# Reading a nanobody interface on a Pseudomonas peptidase

The target is a peptidase from Pseudomonas, and the sequence here may be one domain of it. The site is a helical surface with a cluster of lysines, a stretch of small residues and an acidic patch.

Target sequence: MALNKSTQELKKHLKGTATNLETTADEILKLASQMKEVDVTAVLQMVNRLYSDADQLKAYADEVRAKRIVRAKLP

The binder is a nanobody (VHH) of 115 residues, starting from: QLQLVESGGGLVQAGGSMRLSCAASRNVKYYDMGWHRQAPGKQRELVAKIDDDDINYADSVKGRFTISRDNTKNTVYLQMNSLKVEDTAVYYCAAKGWSSDTTHWGQGTQVTVSS

Co-folded model of the target and the binder:
């Protein structure tokens, strides 16, 4: 049975936000690699937080796809 | 970094079949995945794309090509049947996040169809 429209949009937004966080983290690493002086530990902490949040959003998107999370239809 | 590596290209006789693979460094189920191709002297064109359950093909390949993915191997495939000389091109794997303007490209794999 297909997801209702509102729930499909939630899934797509969760996936989109997750991949945008990954891309942002990738860009931060690329920019940091171009710098001569950078606090590597601070950069890795920021990047790892972004990857971790992306992974959590992917997990939520998977639960939406499996119908364990649903959004009610708007009245 | 998202990395895409194509494989499976080569020389094939017209009427034959070939399967291309695109190995990704991240889980492909979260991206809009696609195949594009570029023939000599022509612009790169979309061949096939897959986004969740939505699959689209260029008119020139409908009924002959099939895009699929294996999420456990982080790999996208392009099965090419009934190949024509006109299908000769470099084939590129592409990945795009939903609503992102940035497309990630592989290095490409040459497909040559001889008559």
């Amino acid at each position: 049975m297909a997801l209702n429209k509102s729930t499909q949009e939630l899934k797509k937004h969760l996936k989109g936000t997750a991949t945008n966080l990954e891309t942002t983290a990738d860009e931060i690493l690329k920019l940091a690699s171009q710098m001569k002086e950078v606090d590597v530990t601070a950069v890795l902490q920021m990047v790892n937080r972004l990857y971790s949040d992306a992974d959590q959003l992917k997990a939520y998107a998977d639960e939406v796809r499996a119908k364990r999370i649903v959004r009610a239809k708007l009245p | 970094q998202l990395q895409l590596v194509e494989s499976g290209g080569g020389l094939v006789q017209a009427g034959g079949s070939m399967r291309l693979s695109c190995a990704a460094s991240r889980n492909v189920k979260y991206y809009d995945m696609g195949w594009h191709r570029q023939a000599p002297g022509k612009q790169r064109e979309l061949v096939a794309k897959i986004d969740d359950d939505d699959i689209n093909y260029a008119d020139s390949v409908k009924g002959r090509f099939t895009i699929s993915r294996d999420n456990t191997k982080n790999t996208v495939y392009l099965q090419m049947n009934s190949l024509k000389v006109e299908d000769t091109a470099v084939y590129y794997c592409a990945a795009k996040g939903w609503s992102s303007d940035t497309t990630h490209w592989g290095q490409g794999t040459q497909v040559t169809v001889s008559s």

Every structure and binding effect described here is computed, with none measured in an experiment. Numbering runs sequentially along each chain rather than by an antibody scheme. Swaps are always in the binder, and each design is compared with the reference, the best design up to that point.

## Aromatic residues in CDR3 and CDR1

The binder's Trp98, in CDR3, rests against target Lys12 and His13. What does W98Y do?

It is predicted to stabilize the complex, and this design becomes the reference. Tyr98 keeps both contacts and adds a hydrogen bond to target Glu9. A smaller ring with a hydroxyl may suit these polar surroundings better.

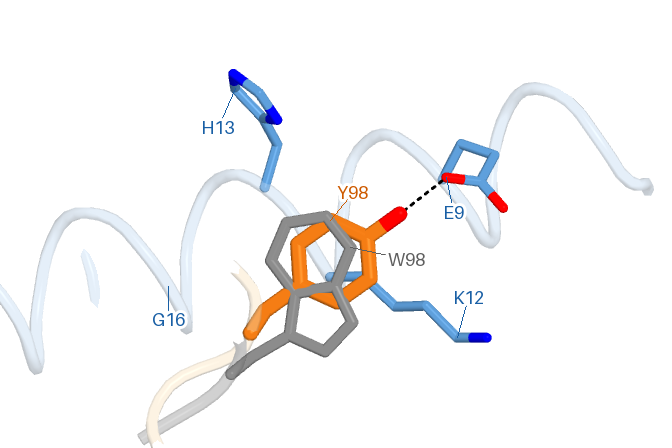
W98Y beside target Glu9, Lys12 and His13, with the old side chain gray, the new one orange and target residues blue. Here and below, any dashes link polar atoms that lie close in one sampled model; the text counts only contacts that most of the models share.

In CDR1, Tyr30 lies against target Lys15, Lys58 and Asp62, hydrogen bonding to the last. How does Y30M fare?

Predicted affinity increases, and the swap is carried forward. Met30 keeps the lysine contacts but leaves Asp62. Elsewhere, binder Lys29 gains a backbone hydrogen bond to target Lys15 and is no longer near the like-charged target Arg65. Binder Tyr98 and Ser99 reach target Lys15 and Gly16, respectively, while the hydrogen bonds from Tyr31 to target Glu22 and from Tyr98 to target Glu9 disappear. Flexible methionine may let the loops settle more favorably.

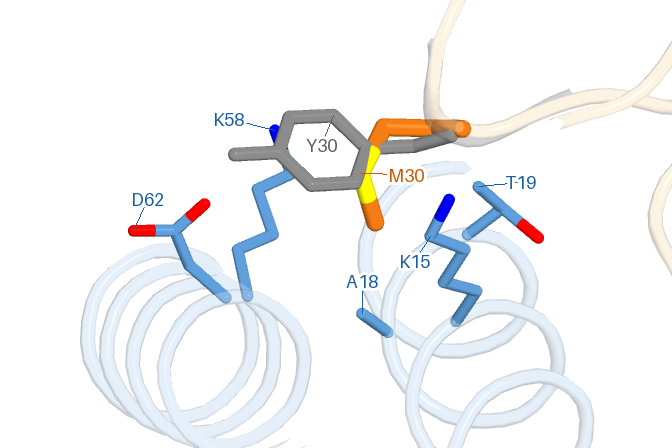
Y30M with target Lys15, Thr19, Lys58 and Asp62.

The binder's Tyr98 now lies along target Lys12 and Lys15. What follows from Y98T?

The design is far less likely to bind, by the model, and has no reliable placement on the target. Threonine is probably too short to cover the lysines' hydrocarbon stems as a ring does.

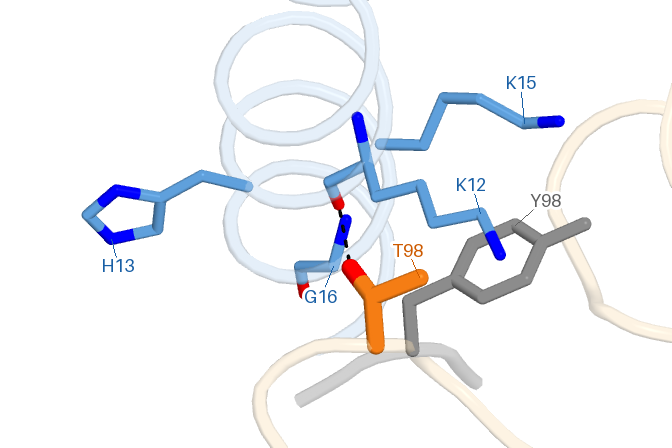
Y98T with target Lys12, His13, Lys15 and Gly16.

## Charged residues in CDR2 and CDR1

Asp52, in CDR2, sits against target Lys11 and forms salt bridges with it and Lys15. What is the effect of D52A?

Predicted affinity decreases sharply, and the bound arrangement becomes uncertain. Alanine has no charge to offer either lysine, which is the likely cost.

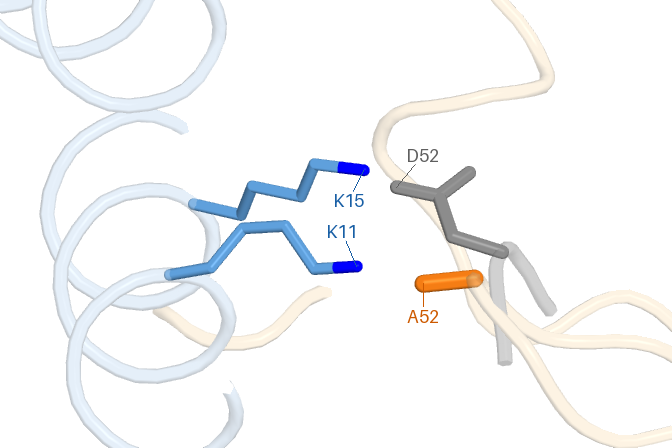
D52A laid onto the earlier design's pose, with target Lys11 and Lys15.

What if D52Y replaces the same aspartate, the partner of target Lys11 and Lys15, with a ring?

This is expected to reduce affinity greatly, and no convincing complex emerges. Extra surface apparently cannot replace a compact negative charge.

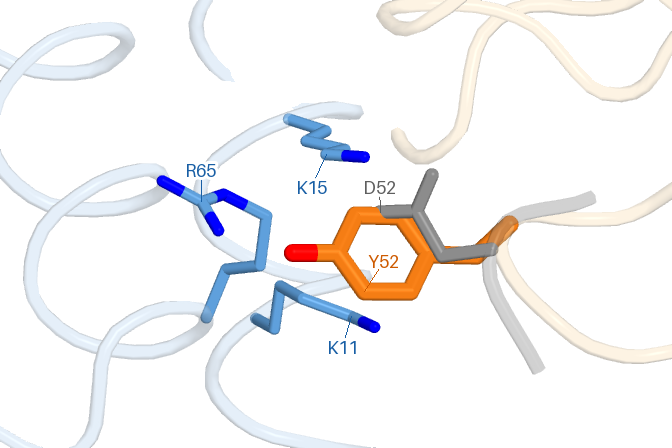
D52Y laid onto the earlier design's pose, with target Lys11, Lys15 and Arg65.

The binder's neighboring Asp51 forms a salt bridge with target Lys12. How does G, the smallest residue, fare in D51G?

Predicted affinity is about unchanged, so the reference stays. Gly51 makes no lasting target contact, but binder Asp52 now touches Lys12, perhaps offsetting the lost bridge.

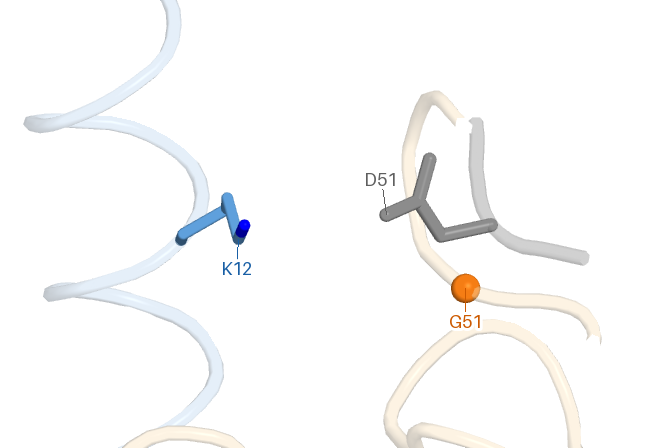
D51G with target Lys12.

Arg26, in CDR1, forms a salt bridge with target Asp26. What happens with R26Q?

The predicted effect is strongly negative. Gln26 only grazes target Glu22, and the binder's framework residue Gln1 loses its packing and backbone hydrogen bond with target Asp26. Binder Ser99 gains a hydrogen bond to the backbone of target Gly16, evidently too little to compensate. Arginine's charge and reach probably secure this edge of the interface.

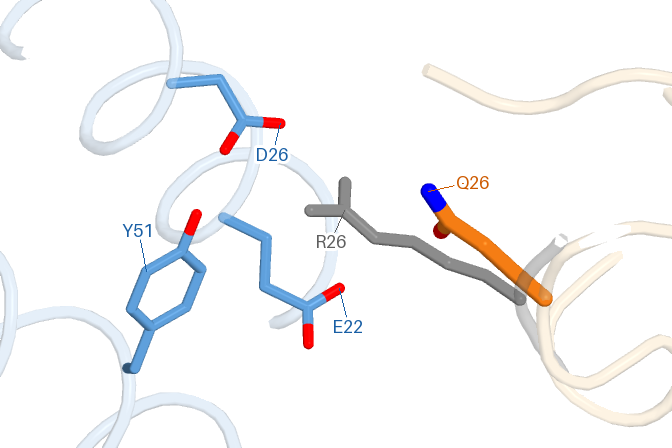
R26Q with target Glu22, Asp26 and Tyr51.

Binder Lys29 has a backbone hydrogen bond to target Lys15, while Asp51 and Asp52 pair with target Lys11, Lys12 and Lys15. What does K29D+D51E+D52K do?

It is predicted to destabilize the complex severely, leaving no dependable pose. A lysine at position 52 plausibly repels the target's lysines, though this design cannot separate the three swaps.

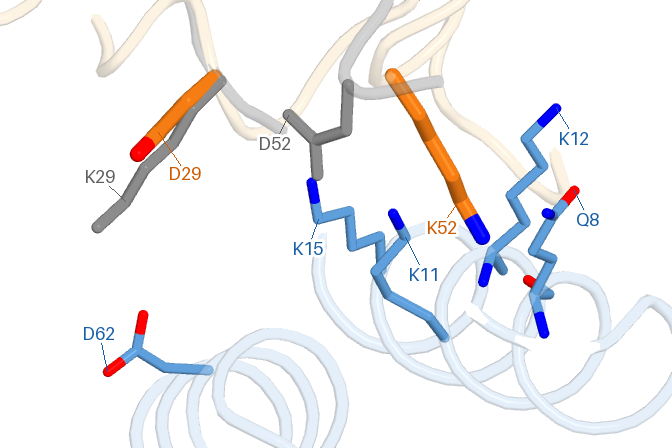
D52K and K29D laid onto the earlier design's pose, with target Gln8, Lys11, Lys12, Lys15 and Asp62.

How does the design respond when D51A puts a methyl group in place of the side chain bridging to target Lys12?

Predicted affinity decreases steeply. Ala51 has no persistent target contact, although binder Arg26 gains a salt bridge to target Glu22, Asn27 a hydrogen bond to target Lys58, and Ser99 one to the backbone of target Gly16. These contacts do not explain the result, since glycine also lost the bridge. Perhaps glycine permits a loop shape that alanine resists.

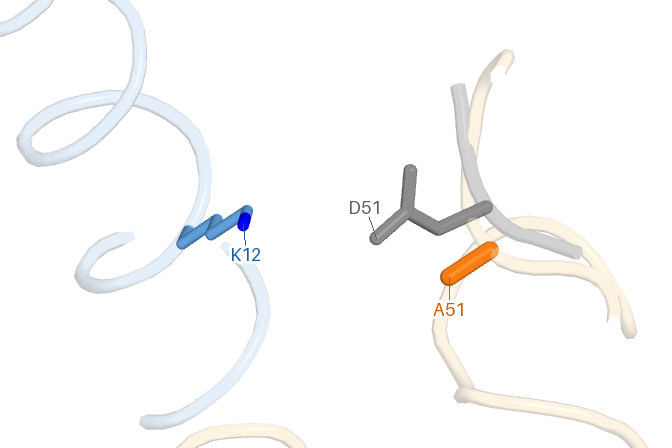
D51A with target Lys12.

D51E lengthens the acid that pairs with target Lys12. What is its effect alone?

By the model, the design is much less likely to bind, and its position on the target is unresolved. With glycine tolerated but neither alanine nor glutamate, local geometry seems to matter more here than charge alone.

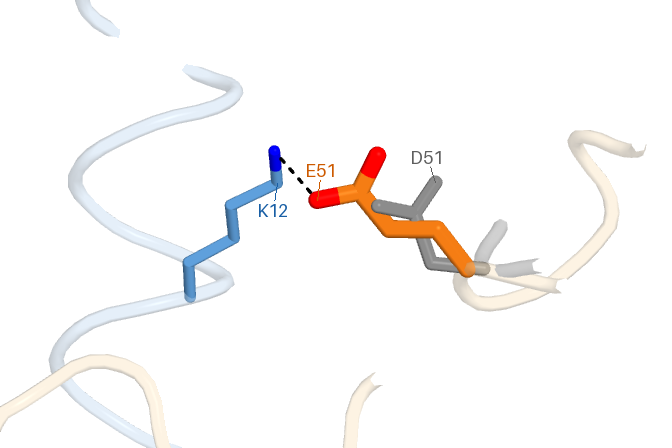
D51E with target Lys12.

## Loop positions facing target Gln8 to Gly16

Binder Lys29 makes its backbone hydrogen bond to target Lys15, Asp53 bridges to target Lys11 and Lys12, and Ser99 touches target Gly16. How does K29E+D53H+S99L compare?

It is expected to enhance affinity, and all three swaps enter the reference. Glu29 keeps the backbone bond, His53 trades the salt bridges for contact with target Gln8, and Leu99 covers target His13 as well as Gly16. Leucine may fill the space over that glycine, and an acid may suit the nearby lysines, but no single swap can take the credit.

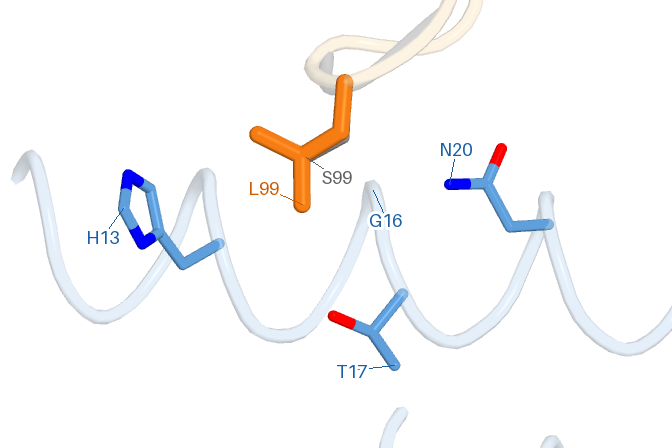
S99L with target His13, Gly16, Thr17 and Asn20.

Now binder Glu29 bonds to target Lys15, His53 meets target Gln8, and Tyr98 lines target Lys12 and Lys15. What comes of E29D+H53D+Y98F?

The predicted effect is neutral, and the reference is retained. Asp29 and Phe98 preserve their predecessors' contacts, Asp53 just brushes target Gln8 and Lys11, and binder Asp52 gains contact with target Lys12. Histidine therefore seems dispensable at position 53, although opposing effects could be cancelling.

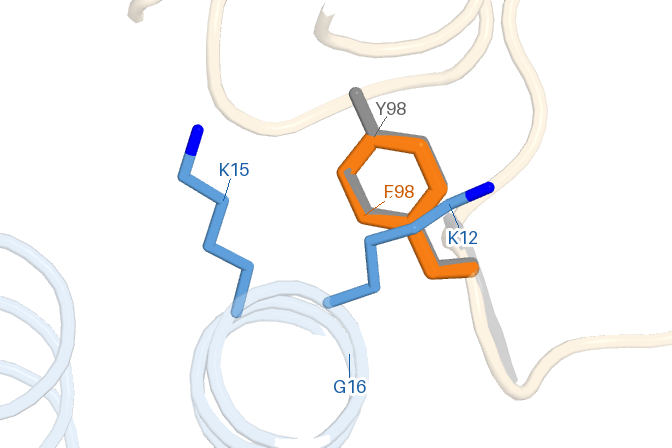
Y98F with target Lys12, Lys15 and Gly16.

What does E29D do by itself, shortening the binder residue bonded to target Lys15?

Predicted affinity hardly moves, and Glu29 stays. Asp29 makes the same backbone hydrogen bond, which presumably depends little on side-chain length.

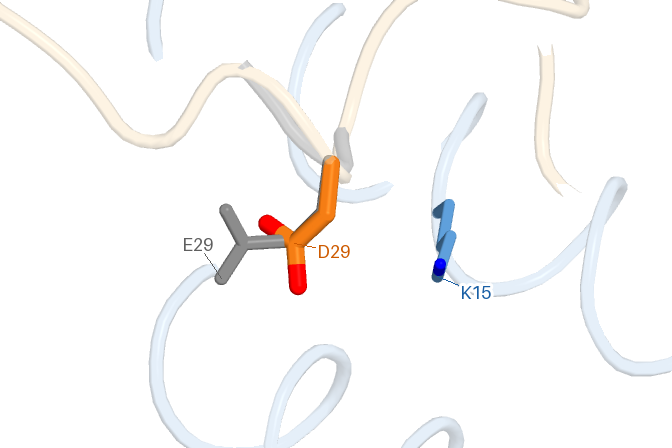
E29D with target Lys15.

## Around target Thr19 and the lysine cluster

Tyr31, in CDR1, leans on target Thr19. How does Y31Q turn out?

The swap is predicted to destabilize the complex greatly, and no trustworthy binding geometry is found. The ring may supply a broad, firm surface that flexible, polar glutamine cannot.

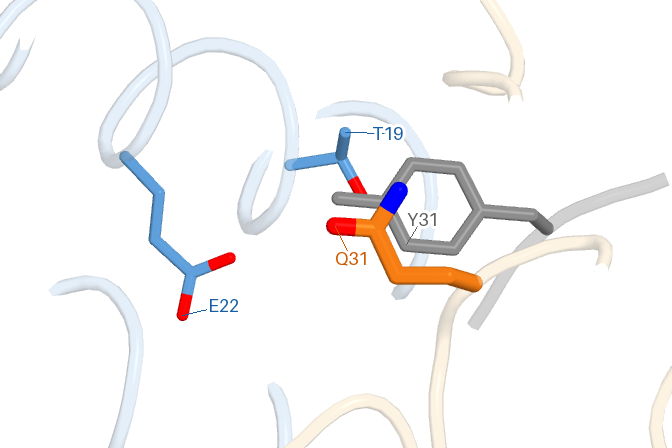
Y31Q with target Thr19 and Glu22.

Binder Met30 touches target Lys15, Thr19 and Lys58, Asp52 pairs with target Lys11 and Lys15, and Leu99 covers target His13 and Gly16. What about M30G+D52S+L99V?

The predicted effect is heavily negative, with no clear pose. Losing Asp52 could be enough, judging by the single swaps there, but the smaller residues at 30 and 99 may also give up packing.

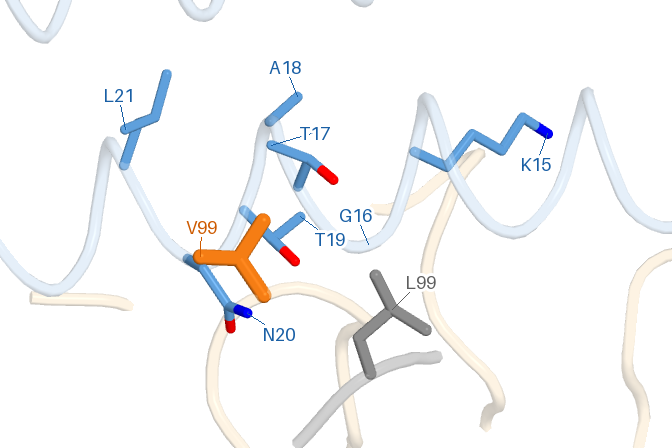
L99V laid onto the earlier design's pose, with target residues Lys15 through Leu21.

Binder Gly97, in CDR3, only skims target Thr19. With Met30 against target Lys15, Thr19 and Lys58, and Asp52 between target Lys11 and Lys15, what does M30T+D52Q+G97H do?

It is expected to reduce affinity drastically, and the binder cannot be placed with confidence. The missing charge at 52 is again a suspect, though crowding at 97 or reduced reach at 30 could contribute.

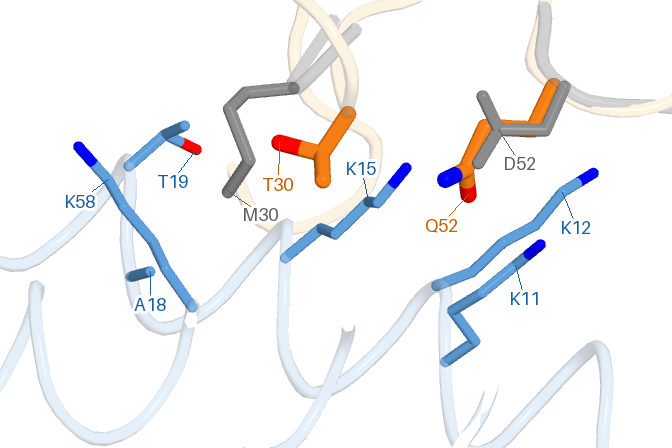
M30T and D52Q laid onto the earlier design's pose, with target Lys11, Lys12, Lys15, Thr19 and Lys58.

What happens when G97P alone changes that glycine at the edge of target Thr19?

Predicted affinity decreases. Pro97 makes the same faint contact, so the contacts offer no explanation. Proline's restricted backbone may strain CDR3.

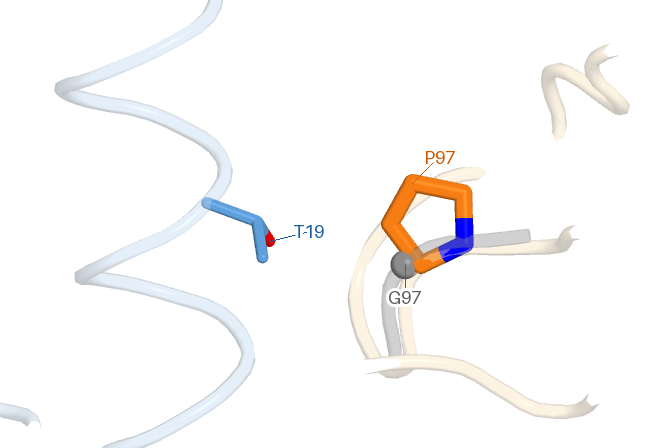
G97P with target Thr19.

Y98F removes the hydroxyl from the binder ring lying along target Lys12 and Lys15. How does it fare alone?

The design is about as likely to bind, by the model, and is not carried forward. Phe98 keeps both contacts, and binder His53 gains a hydrogen bond to target Gln8. In this setting the ring appears to matter more than its hydroxyl.

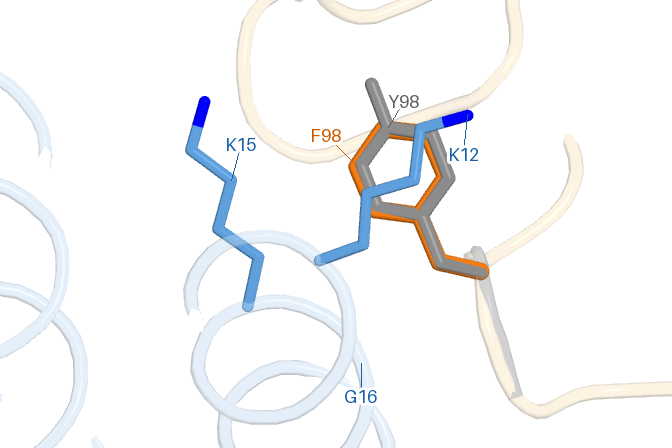
Y98F with target Lys12, Lys15 and Gly16.

D52I puts a branched hydrocarbon where the binder forms salt bridges with target Lys11 and Lys15. What is the result?

A large decrease in predicted affinity follows, and the complex is poorly defined. Like alanine and tyrosine, isoleucine probably leaves those lysines without their charged partner.

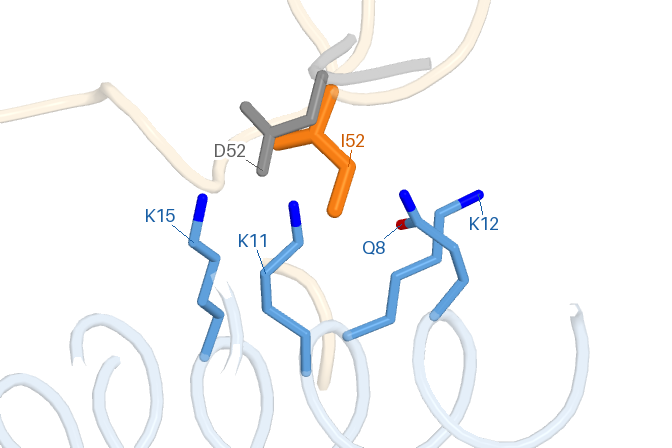
D52I laid onto the earlier design's pose, with target Gln8, Lys11, Lys12 and Lys15.

## The whole interface

The best design overall carries K29E+Y30M+D53H+W98Y+S99L. Its predicted affinity is far above that of the start, and its interface is modelled with confidence.

Final sequence: QLQLVESGGGLVQAGGSMRLSCAASRNVEMYDMGWHRQAPGKQRELVAKIDDHDINYADSVKGRFTISRDNTKNTVYLQMNSLKVEDTAVYYCAAKGYLSDTTHWGQGTQVTVSS

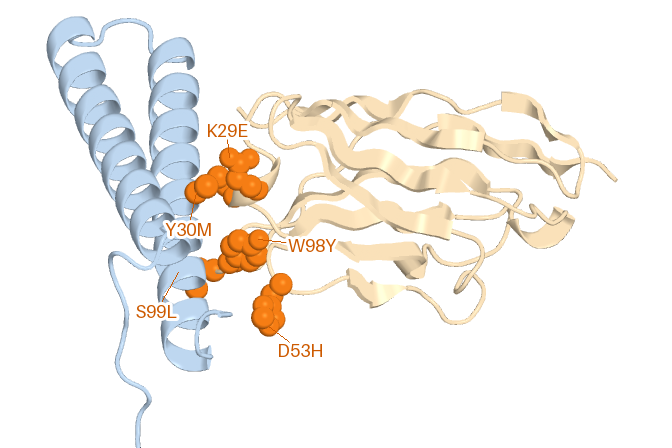
The whole final complex, with the target pale blue, the binder pale orange and side chains that differ from the start as orange spheres.

The predictions favor a binder that matches both charged regions of the target: Asp52 facing target Lys11 and Lys15, and Arg26 facing target Glu22 and Asp26. Binder position 51 suits aspartate, paired with target Lys12, and tolerates glycine.

Between these regions, they favor close packing on the helical surface. That means flexible Met30 against target Lys15, Thr19 and Lys58, Tyr31 on target Thr19, and tyrosine or phenylalanine at 98 along target Lys12 and Lys15. Binder Glu29, His53 and Leu99 are favored as a group, with aspartate apparently acceptable at 29 and 53.

The predictions argue against removing the charge at binder position 52 or 26, placing alanine or glutamate at 51, putting proline at 97, or exchanging the rings at 31 and 98 for smaller polar side chains.